The target is an anti-sigma factor antagonist from Phycisphaerales, or possibly one domain of it.

Target sequence: MQMQVIDRPDGLTQIKLIGSLDIGGTGEIDMKFQGAVTSAREHAIVDMTEVDFISSLGMRIFVESAKALKRTDHKLILVGCNANVKTALNHARLEQLMELVDSEEDAMAVLA

Starting nanobody, numbered sequentially along the chain: QVQLVESGGGSVQAGGSLRLSCAASGYTFGRYVMAWFRQAPGKGDERVAVISIRKGKTNYADSVKGRFTISQDNAKNTVYLQMNSLKPEDTALYYCASYSFTKSLLDNLNWGQGTQVTVSS

Backbone model:
Amino acid sequence: MQMQVIDRPDGLTQIKLIGSLDIGGTGEIDMKFQGAVTSAREHAIVDMTEVDFISSLGMRIFVESAKALKRTDHKLILVGCNANVKTALNHARLEQLMELVDSEEDAMAVLA
Amino acid sequence: QVQLVESGGGSVQAGGSLRLSCAASGYTFGRYVMAWFRQAPGKGDERVAVISIRKGKTNYADSVKGRFTISQDNAKNTVYLQMNSLKPEDTALYYCASYSFTKSLLDNLNWGQGTQVTVSS
């Protein structure tokens, strides 16, 4: 599991994730992801287009981050989840805590 | 490349209205979003309105919701910000931005130079 923090000139946090959010992969990025998403006090966009799989542990990281962001009126937005990842997130009913969108165009339309 | 030119700024009394324009010229790559930002003296930038050009979907900051309206005229490659019920706290440099996308989340972000809006009490 790889994580990249992408510089944005517009007051948004962007993170790209690459690989599997299984137990091992989630453990590799857990603290780094939490720190990057919550310390900036900004809306967070997570590029999921190269994420193959998500475990319950991986979902917990997103839940914790979404709750932390909500305390400062900010959103967690997951972009480009594949069908399996989207199904897992919907089965866990996480769409109420975070925004699932297909593209950054859609992500920008829900932010203001 | 895309150039953005804002116009329509000026001075108005509180309660007044202004309409800003952001004209885009040059080639546009991929799908894009247009946004209006403002920067008040001594404050950070605020994104006040966004529009998805292809989908027409809009969103607004809570501070301007109900008073400001973003719209588009695709034949002129222009977006507008209609500002009604203006307040002194709306005084700022207003500028537009163009987000263009290809395969990645963000391919290019272009800024205009801005137009000043001053609202006196």

All structures and binding changes here come from a prediction model's assessment of each variant's interface, and none was measured.

The first design made the replacement Ser52→Phe in the nanobody's CDR2. The starting design, serving as the current lead, had no reliably predicted binding pose, so the serine had no known partners. The variant ranked lower. Its pose was also uncertain, leaving no contacts to explain the drop.

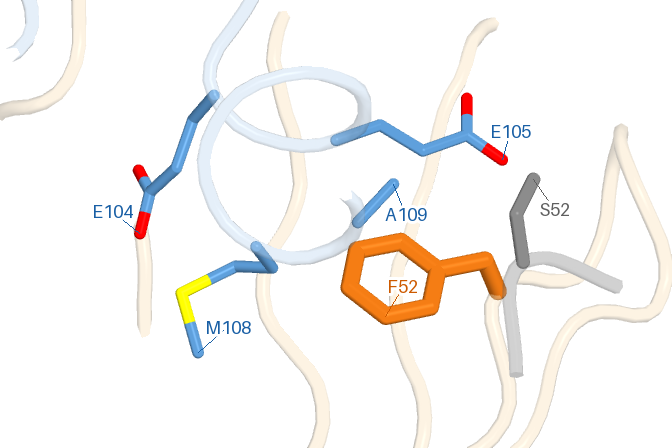
Ser52→Phe near target Glu104, Glu105, Met108 and Ala109, with the old side chain gray, the new one orange and target residues blue. The close-ups each come from a single predicted structure, whose polar contacts are dashed; some don't hold up in repeat predictions, and the text doesn't count them.

Ser52→Lys put a long, positively charged side chain at the same position. By the model, this design was less likely to bind than the current lead. It too failed to settle on the target.

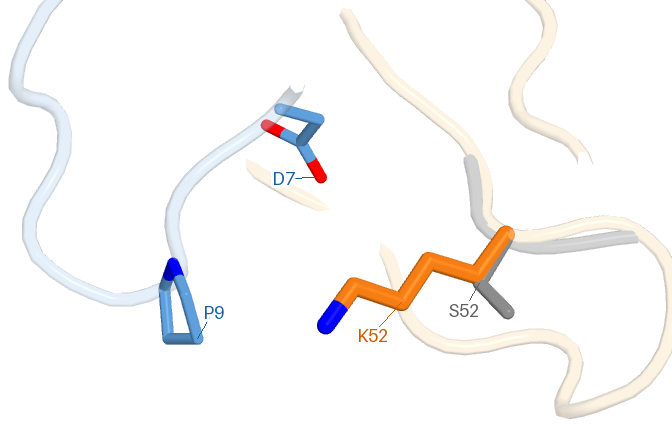
Ser52→Lys with target Asp7 and Pro9, the old binder overlaid on the new pose.

In CDR1, Arg31→Thr and Tyr32→His together removed a positive charge and shrank an aromatic ring, at positions with no established contacts. The pair ranked lower. No dependable pose emerged, and the effects of the two replacements could not be separated.

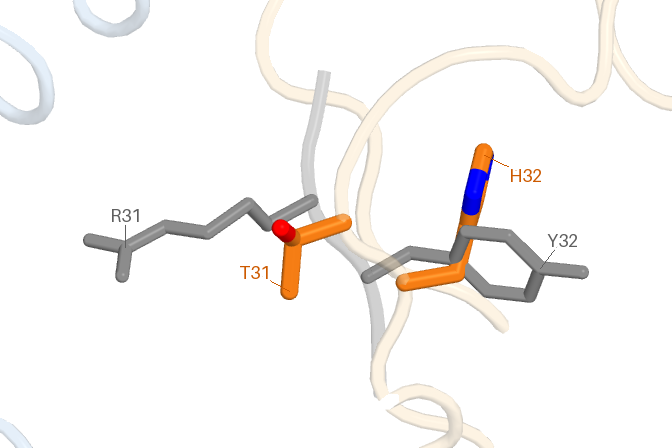
Arg31→Thr and Tyr32→His, the old binder overlaid on the new pose, with no target residue near enough to draw.

Val50→Thr exchanged a methyl group for a hydroxyl in CDR2, where the valine's partners were still unknown. The model judged binding less likely. The shape had hardly changed, so the added polarity may have been unwelcome, but there was no trustworthy pose to confirm it.

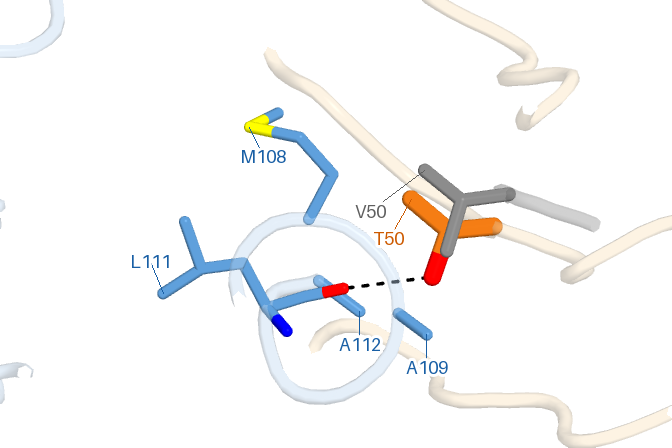
Val50→Thr with target Met108, Ala109, Leu111 and Ala112.

Tyr99→Met replaced a CDR3 aromatic residue, also without assignable contacts, with a flexible nonpolar one. This design ranked below the current lead. Its placement remained uncertain, so the cost could not be traced to either the lost ring or the lost hydroxyl.

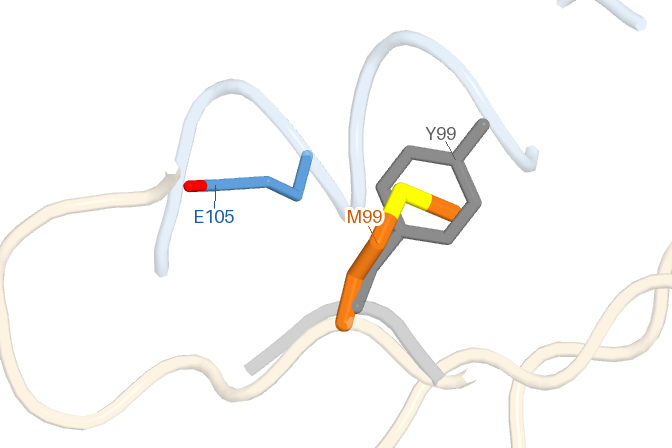
Tyr99→Met with target Glu105, the old binder overlaid on the new pose.

Ser52→Val tried a compact, branched side chain in place of the CDR2 serine. It ranked lower, again without a reliable pose. Since aromatic, charged and small nonpolar replacements had all lost ground, the position probably favored serine's small size or its hydroxyl.

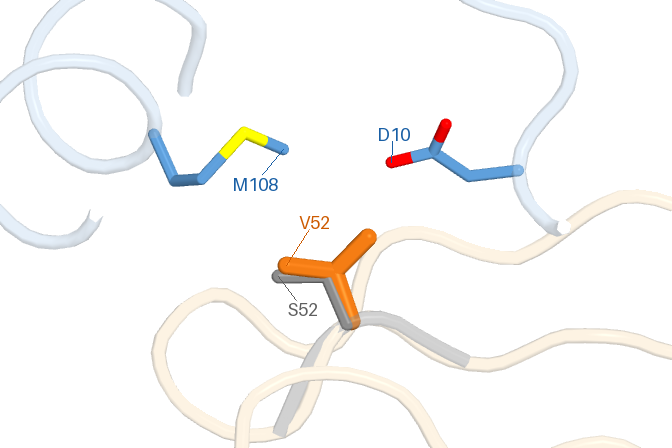
Ser52→Val with target Asp10 and Met108, the old binder overlaid on the new pose.

Asp107→Glu lengthened an acidic CDR3 side chain that had no identified partner. The ranking was essentially unchanged and the pose stayed unresolved, so the starting design remained the current lead.

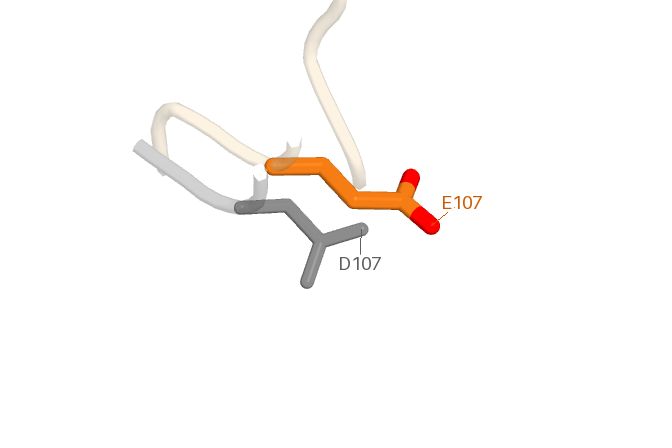
Asp107→Glu, with no target residue near enough to draw.

Leu105→Phe introduced an aromatic ring into CDR3, where the leucine could not be placed against the target with any certainty. The design ranked higher and became the current lead. The model now gave a credible pose, with the ring resting against target Asp47 and Val79, both in strands, and Glu104 in a helix. A broad, rigid ring probably spanned this surface better than leucine, helping to anchor the loop.

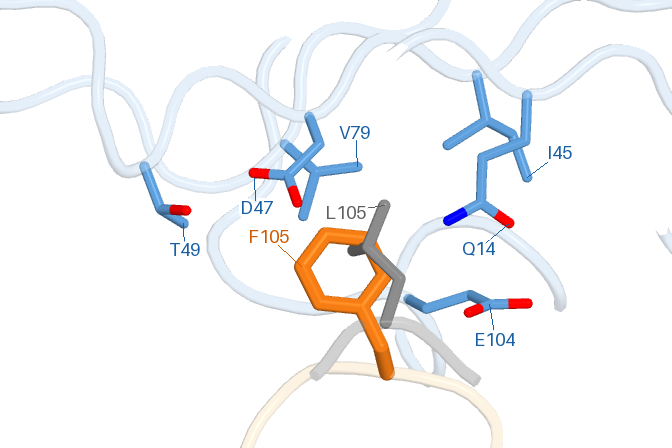
Leu105→Phe with target Gln14, Ile45, Asp47, Val79 and Glu104.

Phe101→Leu altered a CDR3 residue that lay against Glu104, Glu105 and Met108 of the target helix. By the model, the variant was far less likely to bind. The defined pose disappeared, suggesting that leucine's shape could not stand in for the ring in this design.

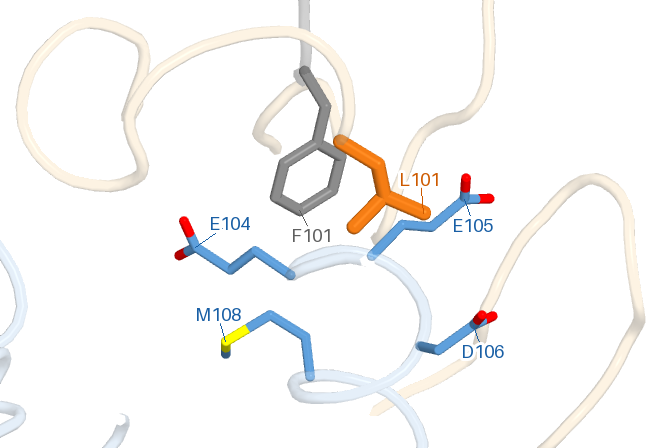
Phe101→Leu, overlaid on the earlier pose, with target Glu104, Glu105, Asp106 and Met108.

Next came Asn59→Tyr in CDR2. The asparagine had hydrogen-bonded to the backbone of target Ala109 and Val110 and nestled against Val110, Leu111 and Ala112. The ranking fell sharply, and the model could no longer place the binder reliably. Backbone groups at the end of a helix are often available for hydrogen bonding, and a short amide likely met them in a way that bulky tyrosine could not.

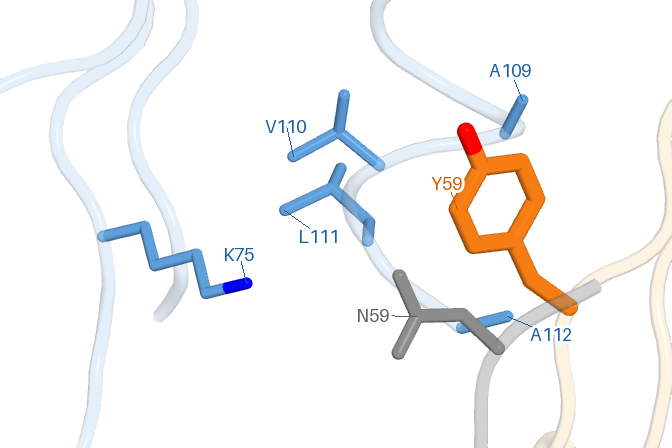
Asn59→Tyr with target Ala109, Val110, Leu111 and Ala112.

One design combined Arg54→Ser in CDR2 with Ser104→Ile in CDR3. The arginine had formed a salt bridge with target Glu105, while the serine had touched target Ser103 and made a backbone-to-backbone hydrogen bond with target Glu104. This design ranked far higher, and both replacements were carried forward. Ser54 now hydrogen-bonded to Glu105, and Ile104 kept the backbone bond while leaning on target Thr49 instead of Ser103. The binder's Leu106 lost contact with target Pro9. Added nonpolar packing or a shorter, less mobile partner for Glu105 could each have helped, but neither replacement was tested alone.

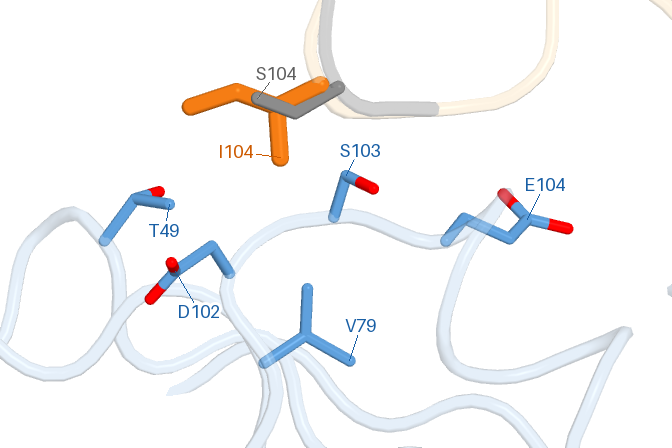
Ser104→Ile with target Thr49, Val79, Asp102, Ser103 and Glu104.

Lys103→Gly removed a CDR3 side chain that had no consistent contact with the target. The model rated the variant more likely to bind, making it the current lead. Glycine made no lasting contact either, so the interface did not explain the gain. Its backbone freedom may have eased the loop into position.

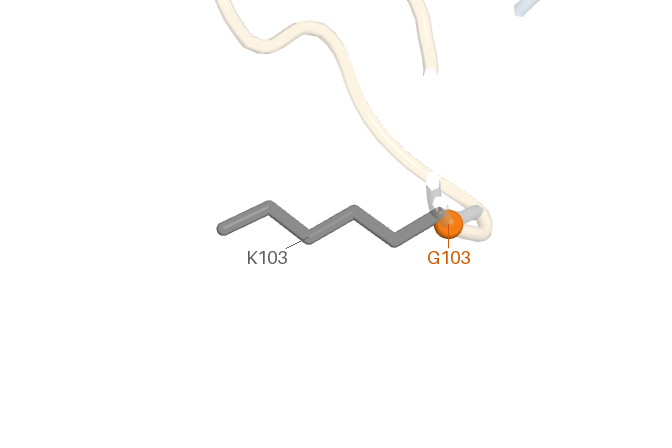
Lys103→Gly, with no target residue near enough to draw.

Leu106→His changed a CDR3 residue whose link to target Glu104 was a hydrogen bond from its own backbone. The design ranked higher and took over as the current lead. Histidine kept that bond, and its side chain both hydrogen-bonded to the glutamate and lay against it. Elsewhere, the binder's Asn59 gained a bond to the backbone of target Leu111, and Phe105 reached target Ile45. A ring able to donate a hydrogen bond plausibly suited this acidic neighbor better than leucine did.

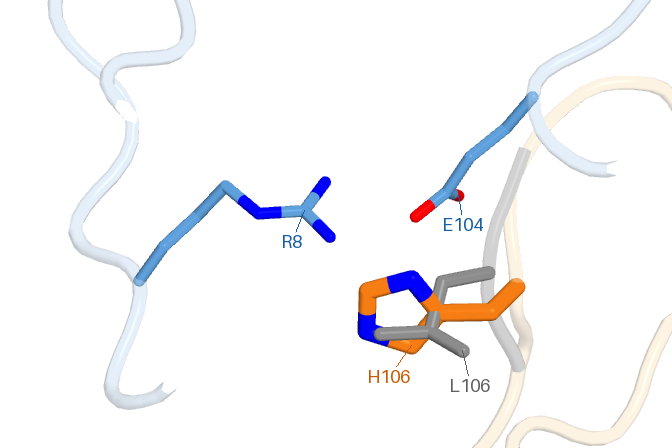
Leu106→His with target Arg8 and Glu104.

Phe101→Ile replaced the CDR3 ring that now rested on target Glu104 and Glu105. The ranking stayed about level, and phenylalanine was retained. Isoleucine covered the same glutamates, although the binder's Ile104 lost a contact it had regained with target Ser103. A ring was evidently not essential here. The contrast with leucine could reflect isoleucine's different branching or the extra support from replacements adopted in between.

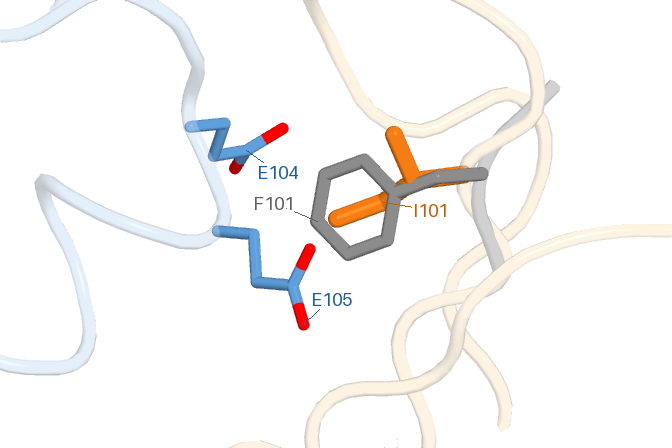
Phe101→Ile with target Glu104 and Glu105.

Val50→Trp and Ser52→Lys enlarged two CDR2 residues at once. The valine had sat against target Met108, and the serine had hydrogen-bonded to target Glu105. By the model, binding became much less likely. Tryptophan bonded to the backbone of Met108 and touched Met108, Leu111 and Ala112, while lysine lay against Glu105 without forming a salt bridge. The binder's Arg47 gained a salt bridge to target Glu42 but left Ala112, and its Val33 and Ser54 lost their contacts with Glu105. The added bulk probably disturbed a close fit along the helix, though the share of each replacement was unclear.

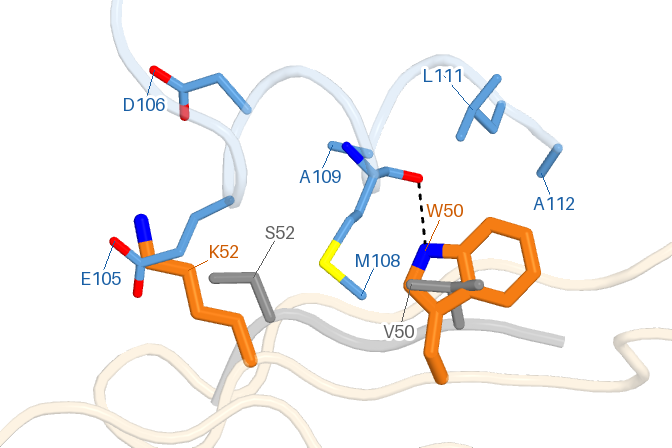
Val50→Trp and Ser52→Lys with target Glu105, Asp106, Met108, Ala109, Leu111 and Ala112.

Thr58→Leu modified a CDR2 residue that only grazed target Ala109. The model saw no real difference, and the current lead stood. Leucine made equally little contact, probably because this position lay at the fringe of the interface.

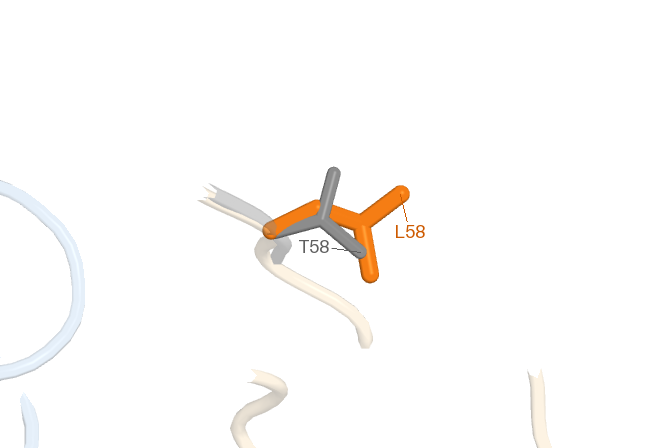
Thr58→Leu, with no target residue near enough to draw.

Val50→Glu in CDR2 was paired with Tyr99→Ala in CDR3. Both original residues had touched target Met108, and the tyrosine had also rested on target Asp10 and hydrogen-bonded to it. The design ranked far lower and had no dependable pose. A negative charge beside methionine on an already acidic helix could have hurt, as could the gap left by the tyrosine, and the result did not distinguish between them.

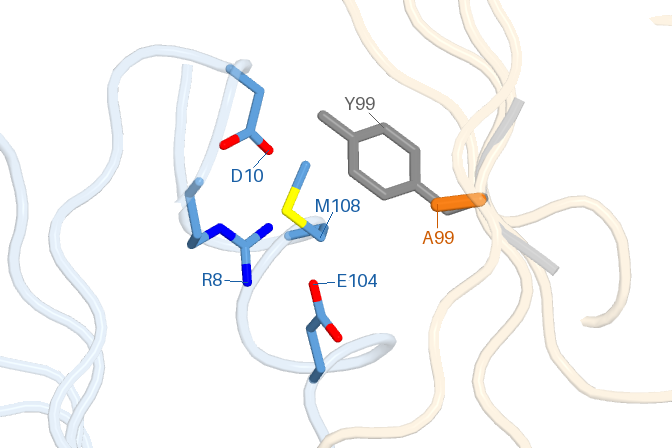
Tyr99→Ala, overlaid on the earlier pose, with target Arg8, Asp10, Glu104 and Met108.

Ile104→Val trimmed a CDR3 residue that contacted target Thr49 and Ser103 and bonded, backbone to backbone, with target Glu104. The variant ranked about the same, so isoleucine stayed. Valine preserved the backbone bond and the Thr49 contact but not the Ser103 contact, and the binder's Arg47 slipped off target Ala112. Either branched side chain seemed sufficient to cover Thr49.

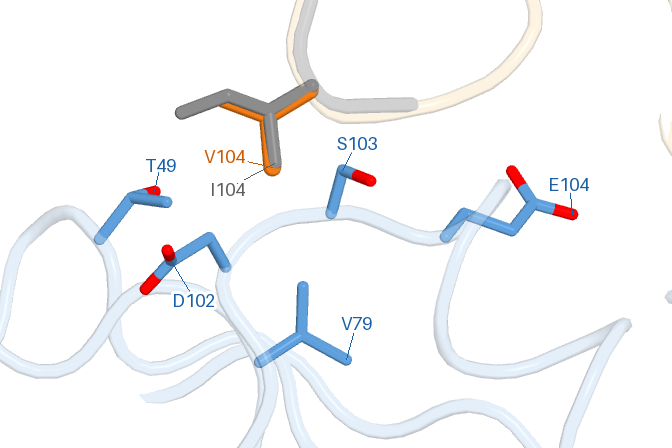
Ile104→Val with target Thr49, Val79, Asp102, Ser103 and Glu104.

Val50→Ala shortened the CDR2 side chain that leaned on target Met108. This design was less likely to bind, according to the model. Alanine made no stable contact, and the binder's Asn59 lost its bond to the backbone of target Val110. Together with the threonine, tryptophan and glutamate designs, this suggested a preference for a nonpolar residue of about valine's size, although the last two carried other replacements.

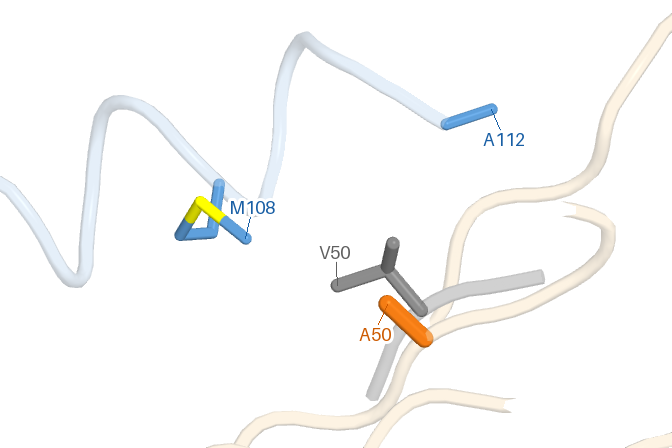
Val50→Ala with target Met108 and Ala112.

The best design overall carried Arg54→Ser, Lys103→Gly, Ser104→Ile, Leu105→Phe and Leu106→His. It ranked far above the starting nanobody, and its interface was predicted with confidence.

Final sequence: QVQLVESGGGSVQAGGSLRLSCAASGYTFGRYVMAWFRQAPGKGDERVAVISISKGKTNYADSVKGRFTISQDNAKNTVYLQMNSLKPEDTALYYCASYSFTGIFHDNLNWGQGTQVTVSS

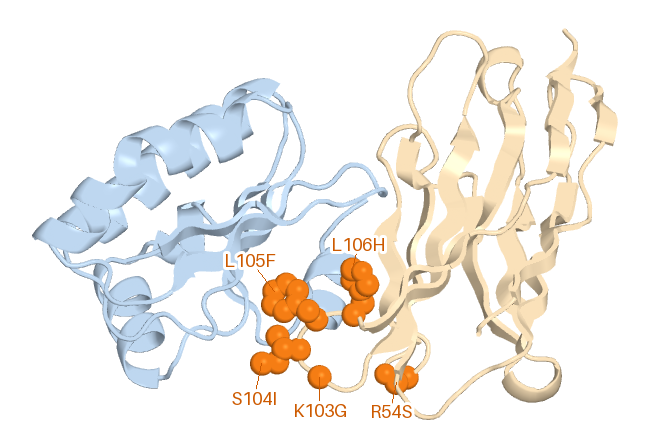
The final complex, with the target pale blue, the binder pale orange and side chains that differ from the start as orange spheres.

The predictions favor a binder that fits closely along the target helix from Glu104 to Val110, meeting its acidic residues with hydrogen-bond donors and its Met108 with nonpolar side chains. In the final model, the binder's Ser52 and Ser54 bonded to target Glu105, while Arg31 and Lys55 formed salt bridges with target Glu105 and Asp106, respectively. The binder's Val33, Val50 and Tyr99 covered Met108, and the short amide of Asn59 held the target backbone where the helix ended.

In CDR3, the model prefers an aromatic ring at 105 against the target strands around Ile45, Asp47 and Val79, histidine at 106 beside target Glu104, and glycine over lysine at 103. Isoleucine or valine suits 104, and phenylalanine or isoleucine suits 101. Tyrosine at 99 also bonds to the target's loop at Asp10, supported by the binder's Arg47, Leu109 and Trp111. Positions 58 and 107 tolerated the replacements tried.

The predictions argue against larger residues at binder positions 52 and 59, against shrinking Val50 or making it polar, and against giving up Tyr99. Leucine at 101 and the paired replacement of Arg31 and Tyr32 were also disfavored in the designs where they appeared.